# Varying a minibinder against glutamyl-tRNA amidotransferase

The site on this Succinivibrionaceae glutamyl-tRNA amidotransferase posed a problem of mixed chemistry. Its mostly helical surface was rich in lysine and arginine, with acidic and hydrophobic residues scattered among them, and a binder had to accommodate all of these at close range.

Target sequence: MSLREDLNVRIKESMLAKNKERTSALRLLLSEIKKVEVDQRITLDDSQIIAIVTKMVKQREESAAQYEAAGREELAQGEKFEISVLQEFLPAQMSEAEVDELIAKALSETGASGMKDMSKVMSFVKPLATGRTDMGSLSKKIKDALNK

Starting minibinder, 93 residues: MPEFRSPEEMMRRFLAQGMEALRREYERAIRRYSGRERRKDRRNALLYAEADDRDFARGFLDDGVSEEDIEEEVEENLEEYREWLERYRRRHR

This is the structural model for those sequences.
């Protein structure tokens, strides 16, 4: 079952359960998918949908942090709720051990020895880790490993 | 489920909930973005809403909702959204 089909099923299920907040969050994802498809005149595949979900999560993490800093806790919780729904469409999350193994493999496979190789290492890990771990945390771990 | 008497009623309620989400996301986009991106979202708001509503509503063909009923509900929903956009733009000129 594609992510698009899964999304449609979950929207229907959420409506039957009368879960308005969840239905609204799921419809936001559908709306973003359709916006891209209209703009680019294409139909998105699963990897492209995962990229959209990843971007939406990051945007909402930033908004939640801004609301918290401003003391707007109610609004921050709304953003966090949307994040939790969006994360359902991301692939299985990597454990710390899996991230460390990926970094070790990337350093070995690319032959990386210093910061000059940062972009090469990131190019290796990005297709394997996007949507499965925090890419900011991953890049920091790679940077730290390259500086040793 | 006891509160949905037919697939058509479920479709209608979903389209209404979707329109509420579209209104909120339009407001968020207009306030968050500027320049070219904001102008594109304004210009294409109805186009985006139509693509979203039509694609989802046609999923109800498998549940026995006729194409005629689908088109009718989508057209009504989009007209309401058009009116909302016009009012919103007047308030936030």
């Amino acid at each position: 079952m594609s992510l698009r089909e899964d999304l449609n099923v979950r929207i229907k299920e959420s409506m039957l359960a009368k879960n308005k907040e969840r239905t609204s969050a799921l419809r936001l994802l559908l709306s973003e998918i359709k916006k891209v498809e209209v703009d680019q005149r294409i139909t998105l595949d699963d990897s492209q949908i995962i990229a959209i979900v990843t971007k939406m999560v990051k945007q909402r993490e930033e908004s939640a942090a801004q609301y918290e800093a401003a003391g707007r806790e109610e609004l921050a919780q709304g953003e966090k709720f949307e994040i939790s729904v969006l994360q359902e469409f991301l692939p299985a999350q990597m454990s710390e051990a899996e991230v460390d193994e990926l970094i070790a493999k990337a350093l070995s496979e690319t032959g990386a020895s210093g910061m000059k190789d940062m972009s090469k290492v990131m190019s290796f890990v990005k297709p394997l880790a996007t949507g499965r771990t925090d890419m900011g945390s991953l890049s920091k771990k790679i940077k730290d490993a390259l500086n040793k | 489920m006891p509160e949905f008497r037919s697939p058509e009623e479920m479709m209608r309620r979903f389209l209404a909930q979707g329109m509420e989400a579209l209104r909120r996301e339009y407001e968020r986009a207009i306030r968050r973005y500027s320049g070219r991106e904001r102008r594109k979202d304004r210009r294409n708001a109805l186009l985006y809403a139509e693509a979203d509503d039509r694609d989802f509503a046609r999923g109800f063909l498998d549940d026995g909702v006729s194409e005629e009923d689908i088109e009718e509900e989508v057209e009504e929903n989009l007209e309401e959204y058009r009116e909302w956009l016009e009012r919103y733009r007047r308030r936030h000129r």

All structures and binding effects were computed, not measured. Each variant was compared with the parent sequence, the best design up to that point.

## R to Y at position 13

Binder R13, on helix 1, lay near the like charge of target K18. Here tyrosine raised predicted binding. Y13 only grazed K18, and binder R24 lost its hydrogen bond to target S24, so the gain probably came from relieving repulsion. The change was carried forward.

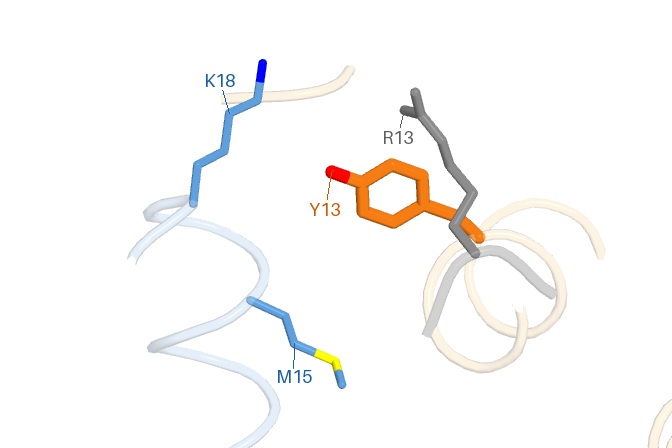
R to Y at position 13, with the old binder overlaid on the new pose: old side chain gray, new orange, and target M15 and K18 blue. Throughout, dashed lines are the polar contacts of just the one model drawn; only those that persist from model to model count as bonds in the text.

## D to Q at position 41

Binder D41, on helix 2, formed a salt bridge with target K35. The predicted outcome for glutamine was no change in affinity. Q41 hydrogen-bonded to K35, apparently an even trade, and the parent sequence stayed.

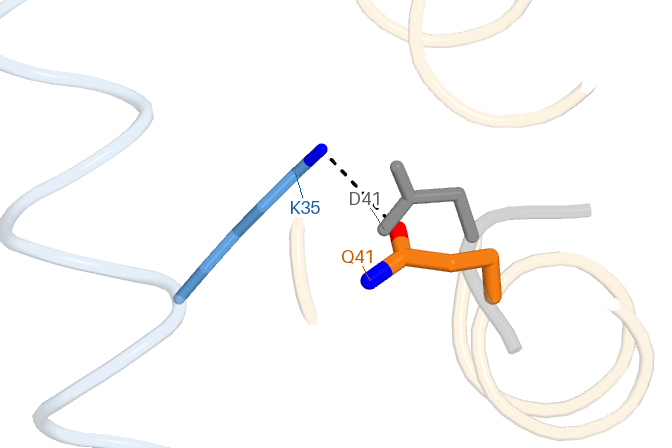
D to Q at position 41, beside target K35.

## D to T at position 55

Binder D55, on helix 2, rested against target K34 and paired with its charge. Computed affinity with threonine turned out about the same. T55 retained the packing alone, suggesting that the salt bridge added little. D55 was kept.

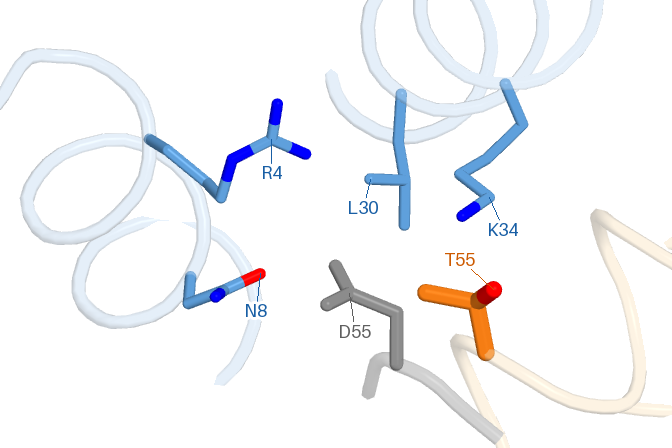
D to T at position 55, with target R4, N8, L30 and K34.

## K to N at position 40

Binder K40, on helix 2, made a salt bridge with target D39. In silico, asparagine lowered affinity for the target. N40 had no lasting contact, plausibly because it lacked lysine's reach and charge. The change was dropped.

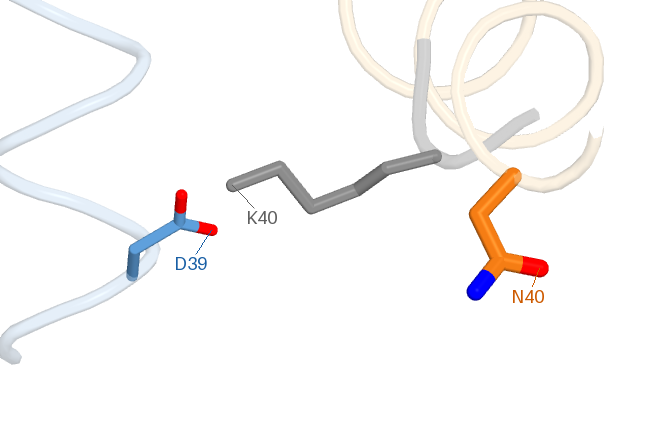
K to N at position 40, with target D39.

## A to L at position 51

Binder A51, on helix 2, sat against target K34. Here leucine kept predicted binding steady. L51 met target V38 instead, while binder D53 lost a salt bridge to target R27, so gains and losses may have cancelled. Alanine stayed.

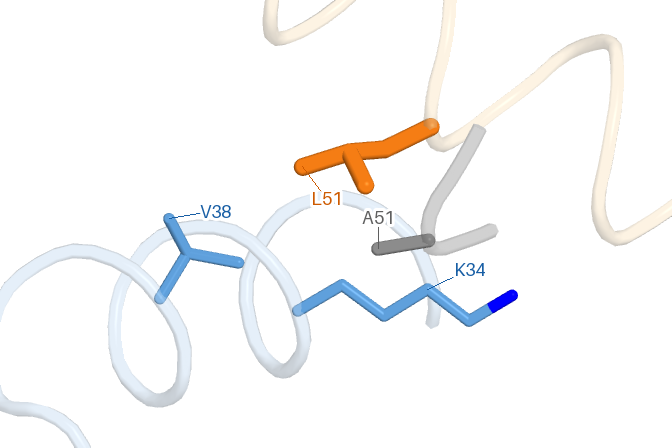
A to L at position 51, with target K34 and V38.

## D to Y at position 41

Binder D41 still paired with target K35 in the parent sequence. For tyrosine, the prediction was a gain of affinity. Y41 lay against K35, and the backbone of binder G59 gained a hydrogen bond to target K12. Binder E25 lost its packing with target L28, and binder D53 its bridge to target R27. Since glutamine had been neutral, the ring's broad surface probably mattered more than removing the acid. Y41 joined the parent sequence.

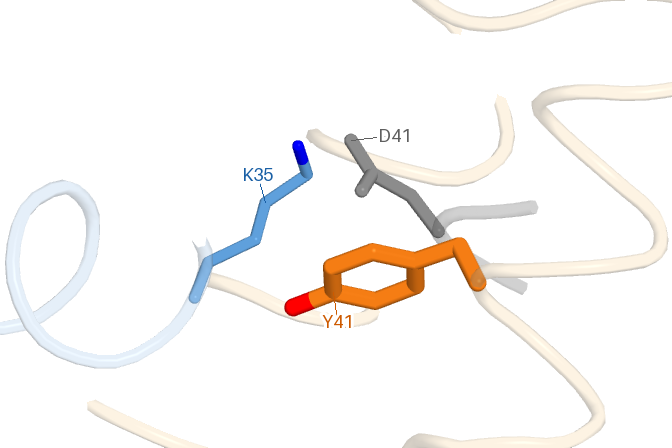
D to Y at position 41, beside target K35.

## L to F at position 22

Binder L22, on helix 1, lightly brushed target R27 and S31. Modelled affinity with phenylalanine turned out lower. F22 only skimmed R27, and binder F56 lost contact with target M15, so the bulkier ring may have disturbed nearby packing. Leucine was retained.

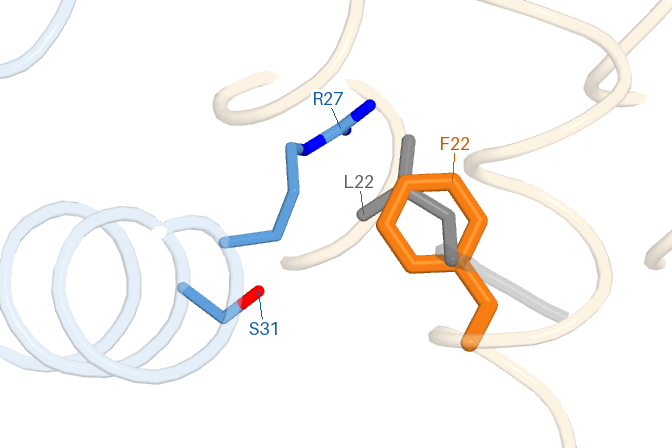
L to F at position 22, with target R27 and S31.

## Y to R at position 48

Binder Y48, on helix 2, lay across target K35, V38 and D39 and hydrogen-bonded to D39. In silico, arginine lowered affinity sharply. R48 found no stable partner, the binder shifted, and its K40 lost the bridge to D39. Tyrosine probably anchored this region, and it was kept.

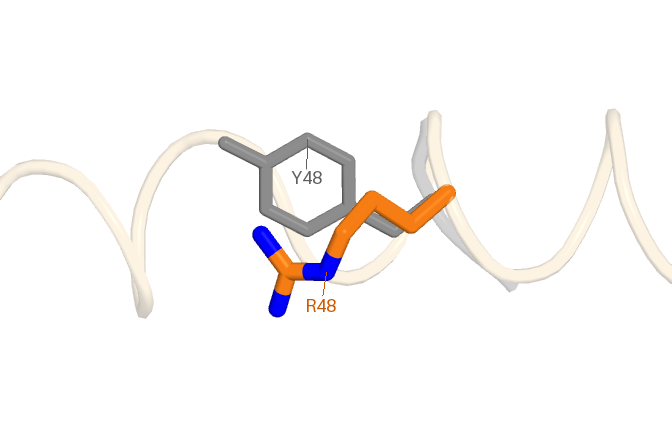
Y to R at position 48, with the old binder overlaid on the new pose and no target residue near enough to draw.

## K to R at position 40

Binder K40 met target D39 through both packing and a salt bridge. Here arginine left predicted binding about level, although R40 hardly touched D39. Set beside the asparagine result, this suggested that a long, positive side chain mattered more than the specific bridge. Lysine stayed.

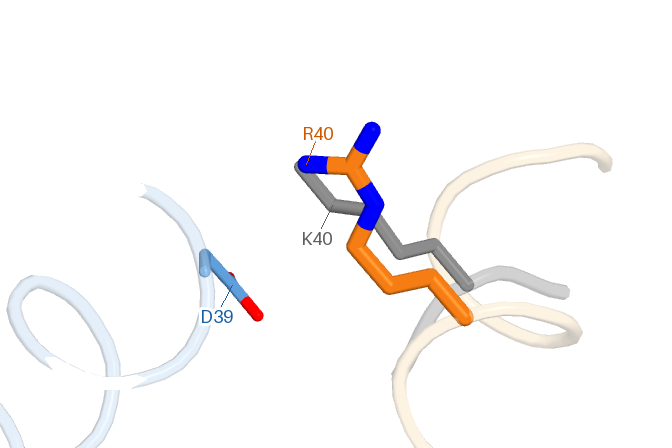
K to R at position 40, with target D39.

## F to G at position 60

Binder F60, on helix 2, leaned on target K12. The predicted outcome for glycine was a loss of affinity. G60 made only glancing contact with target K12 and M15, and contacts rearranged elsewhere. Glycine probably both removed useful surface and loosened the helix. The change was discarded.

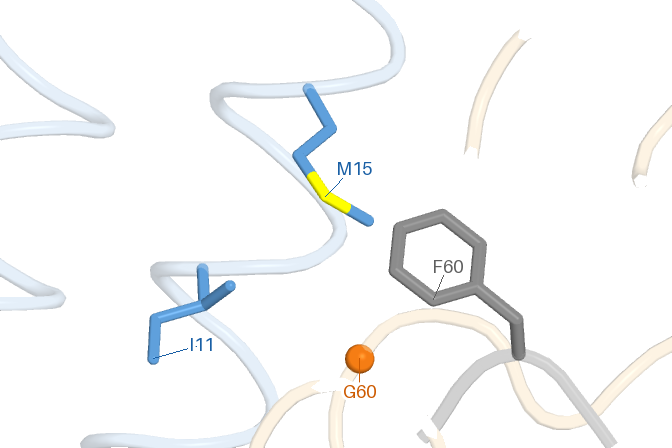
F to G at position 60, with target I11 and M15 and the old binder overlaid on the new pose.

## Y to F at position 48

Binder Y48 covered target K35, V38 and D39, with a hydrogen bond to D39. Computed affinity with phenylalanine came out lower. F48 held only K35, and the binder moved on the target. The hydroxyl apparently helped seat the ring, so an aromatic group alone fell short. Y48 remained.

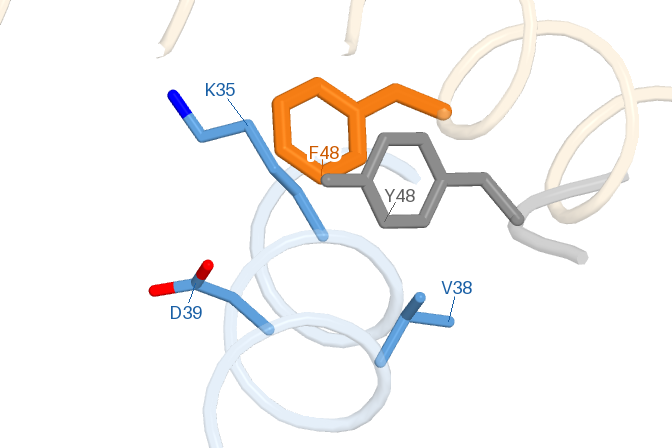
Y to F at position 48, with target K35, V38 and D39.

## V to I at position 74

Binder V74, on helix 3, had no persistent contact with the target. In silico, isoleucine reduced affinity. I74 likewise stayed clear of the target. Contacts changed elsewhere, including binder F60 leaving target K12, but they did not clearly explain the result. Valine was kept.

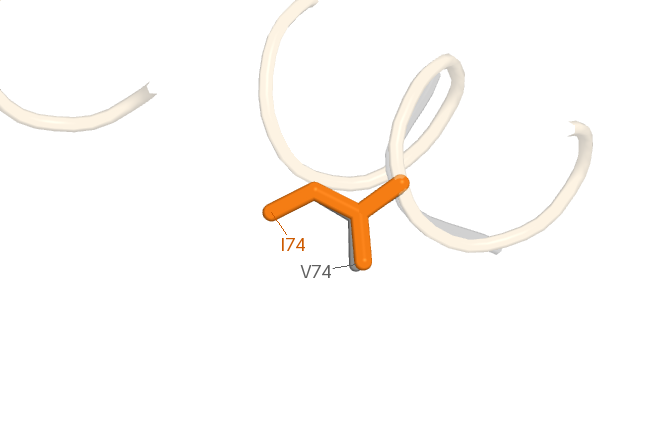
V to I at position 74, with the old binder overlaid on the new pose and no target residue near enough to draw.

## A to Q at position 51

Binder A51 placed its methyl group against target K34. Here glutamine greatly lowered predicted binding, and the binder could not be placed reliably on the target. Because leucine had been tolerated, polarity seemed a likelier cause than size alone. The parent sequence stood.

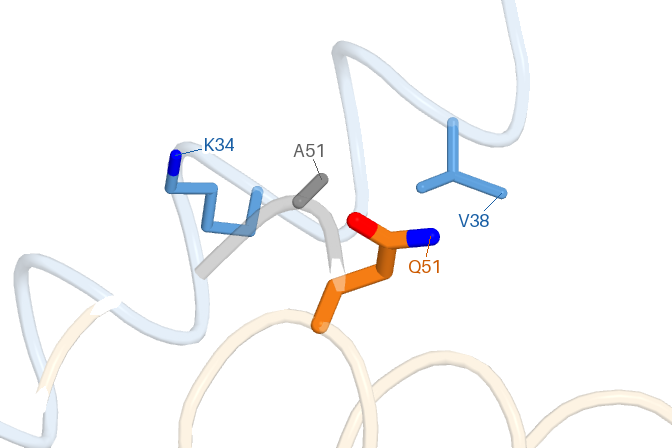
A to Q at position 51, with target K34 and V38.

## D to S at position 52

Binder D52, on helix 2, formed a salt bridge with target R27, touched target L30 and hydrogen-bonded to target S31. For serine, the prediction was a large gain of affinity. S52 gave up the bridge, kept the hydrogen bond and nestled against target S31 and K34.

Elsewhere, binder M1 moved from target L16 to K18, and binder F14 moved from target L16 to T23 and gained a backbone hydrogen bond to R27. Binder F60 left target K12. The smaller side chain may have let the helices fit together more closely. S52 was carried forward.

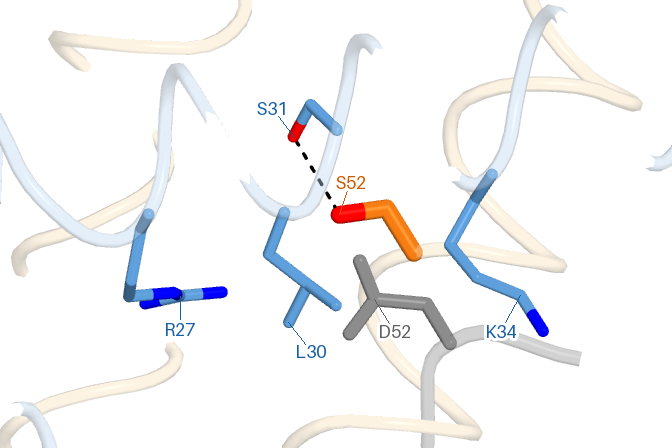
D to S at position 52, with target R27, L30, S31 and K34.

## D to T at position 53

Binder D53, on helix 2, paired with the charge of target R27. Modelled affinity with threonine turned out higher. T53 hydrogen-bonded to R27 and binder M10 reached target M15, although the hydrogen bonds from binder F14 and S52 were lost. A neutral hydroxyl may have been cheaper to bury than a carboxylate. T53 entered the parent sequence.

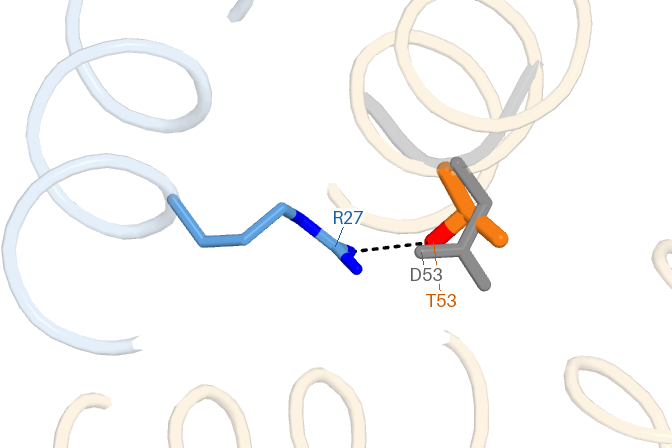
D to T at position 53, beside target R27.

## D to E at position 63

Binder D63, on helix 2, made a salt bridge with target K12. In silico, glutamate did not appreciably alter affinity. E63 preserved the bridge, while the backbone of binder G59 lost its hydrogen bond to K12. Either acid seemed adequate, and D63 stayed.

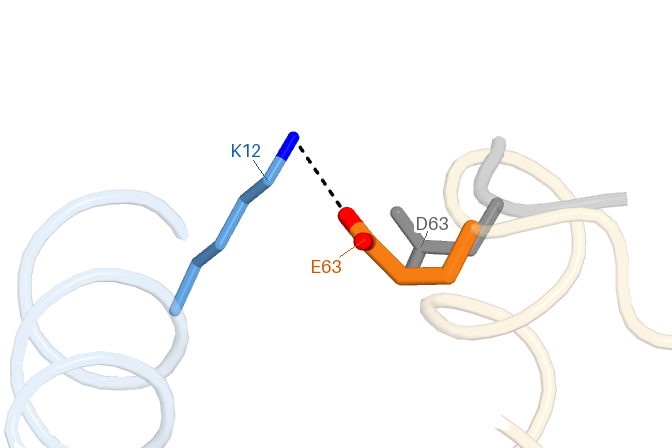
D to E at position 63, beside target K12.

## S to T at position 52

Binder S52 fitted against target L30, S31 and K34. Here threonine lowered predicted binding. T52 kept only L30, and the binder changed position. The added methyl probably crowded a tight spot, consistent with the larger aspartate also trailing serine. S52 was retained.

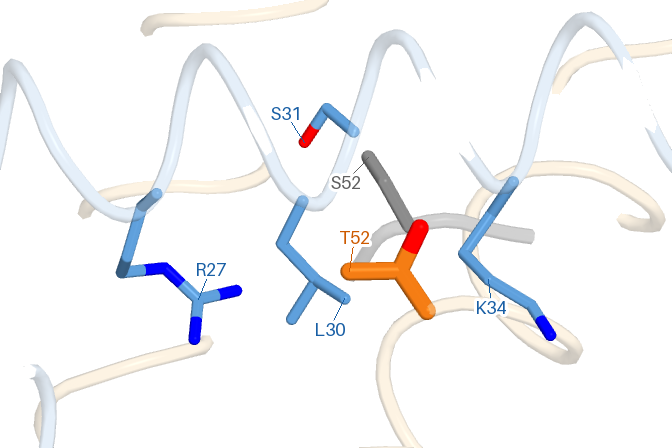
S to T at position 52, with target R27, L30, S31 and K34.

## The best design and what the predictions favored

The best design carried R to Y at position 13, D to Y at position 41, D to S at position 52 and D to T at position 53. Its predicted binding was far better than that of the start, and its interface was modelled with confidence.

Final sequence: MPEFRSPEEMMRYFLAQGMEALRREYERAIRRYSGRERRKYRRNALLYAEASTRDFARGFLDDGVSEEDIEEEVEENLEEYREWLERYRRRHR

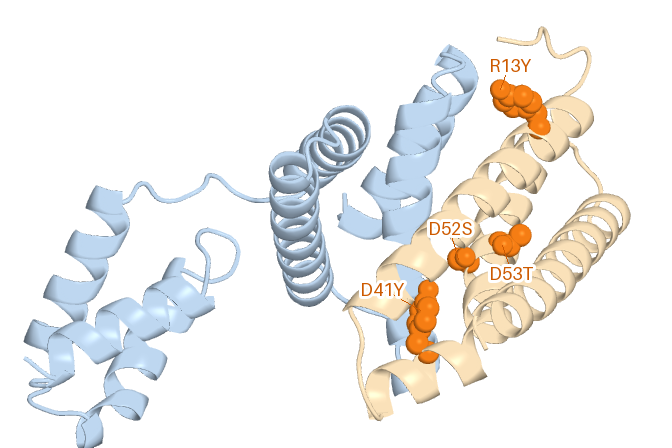
The final complex, with the target pale blue, the binder pale orange and side chains that differ from the start as orange spheres.

Binder helix 2 carried much of the interface. The predictions favored tyrosine at 48, with both ring and hydroxyl engaged around target V38 and D39, and another tyrosine at 41 against target K35. They preferred a small serine at 52, a neutral hydrogen-bonding threonine at 53, a nonpolar residue at 51, a long positive side chain at 40, and phenylalanine over glycine at 60. Binder position 55 tolerated threonine, and 63 accepted either acid.

On helix 1, the predictions favored tyrosine over arginine at 13, near target K18. Binder M10 and F14 covered target M15, and binder R28 paired with target E79 and E82, though these positions were not varied.

The predictions argued against extra bulk at binder positions 22, 52 and 74, glutamine at 51, and giving up the tyrosine at 48. They also cautioned against answering every positive target residue with an acid: at binder positions 41, 52 and 53, a well-fitting neutral side chain outranked a salt-bridging aspartate.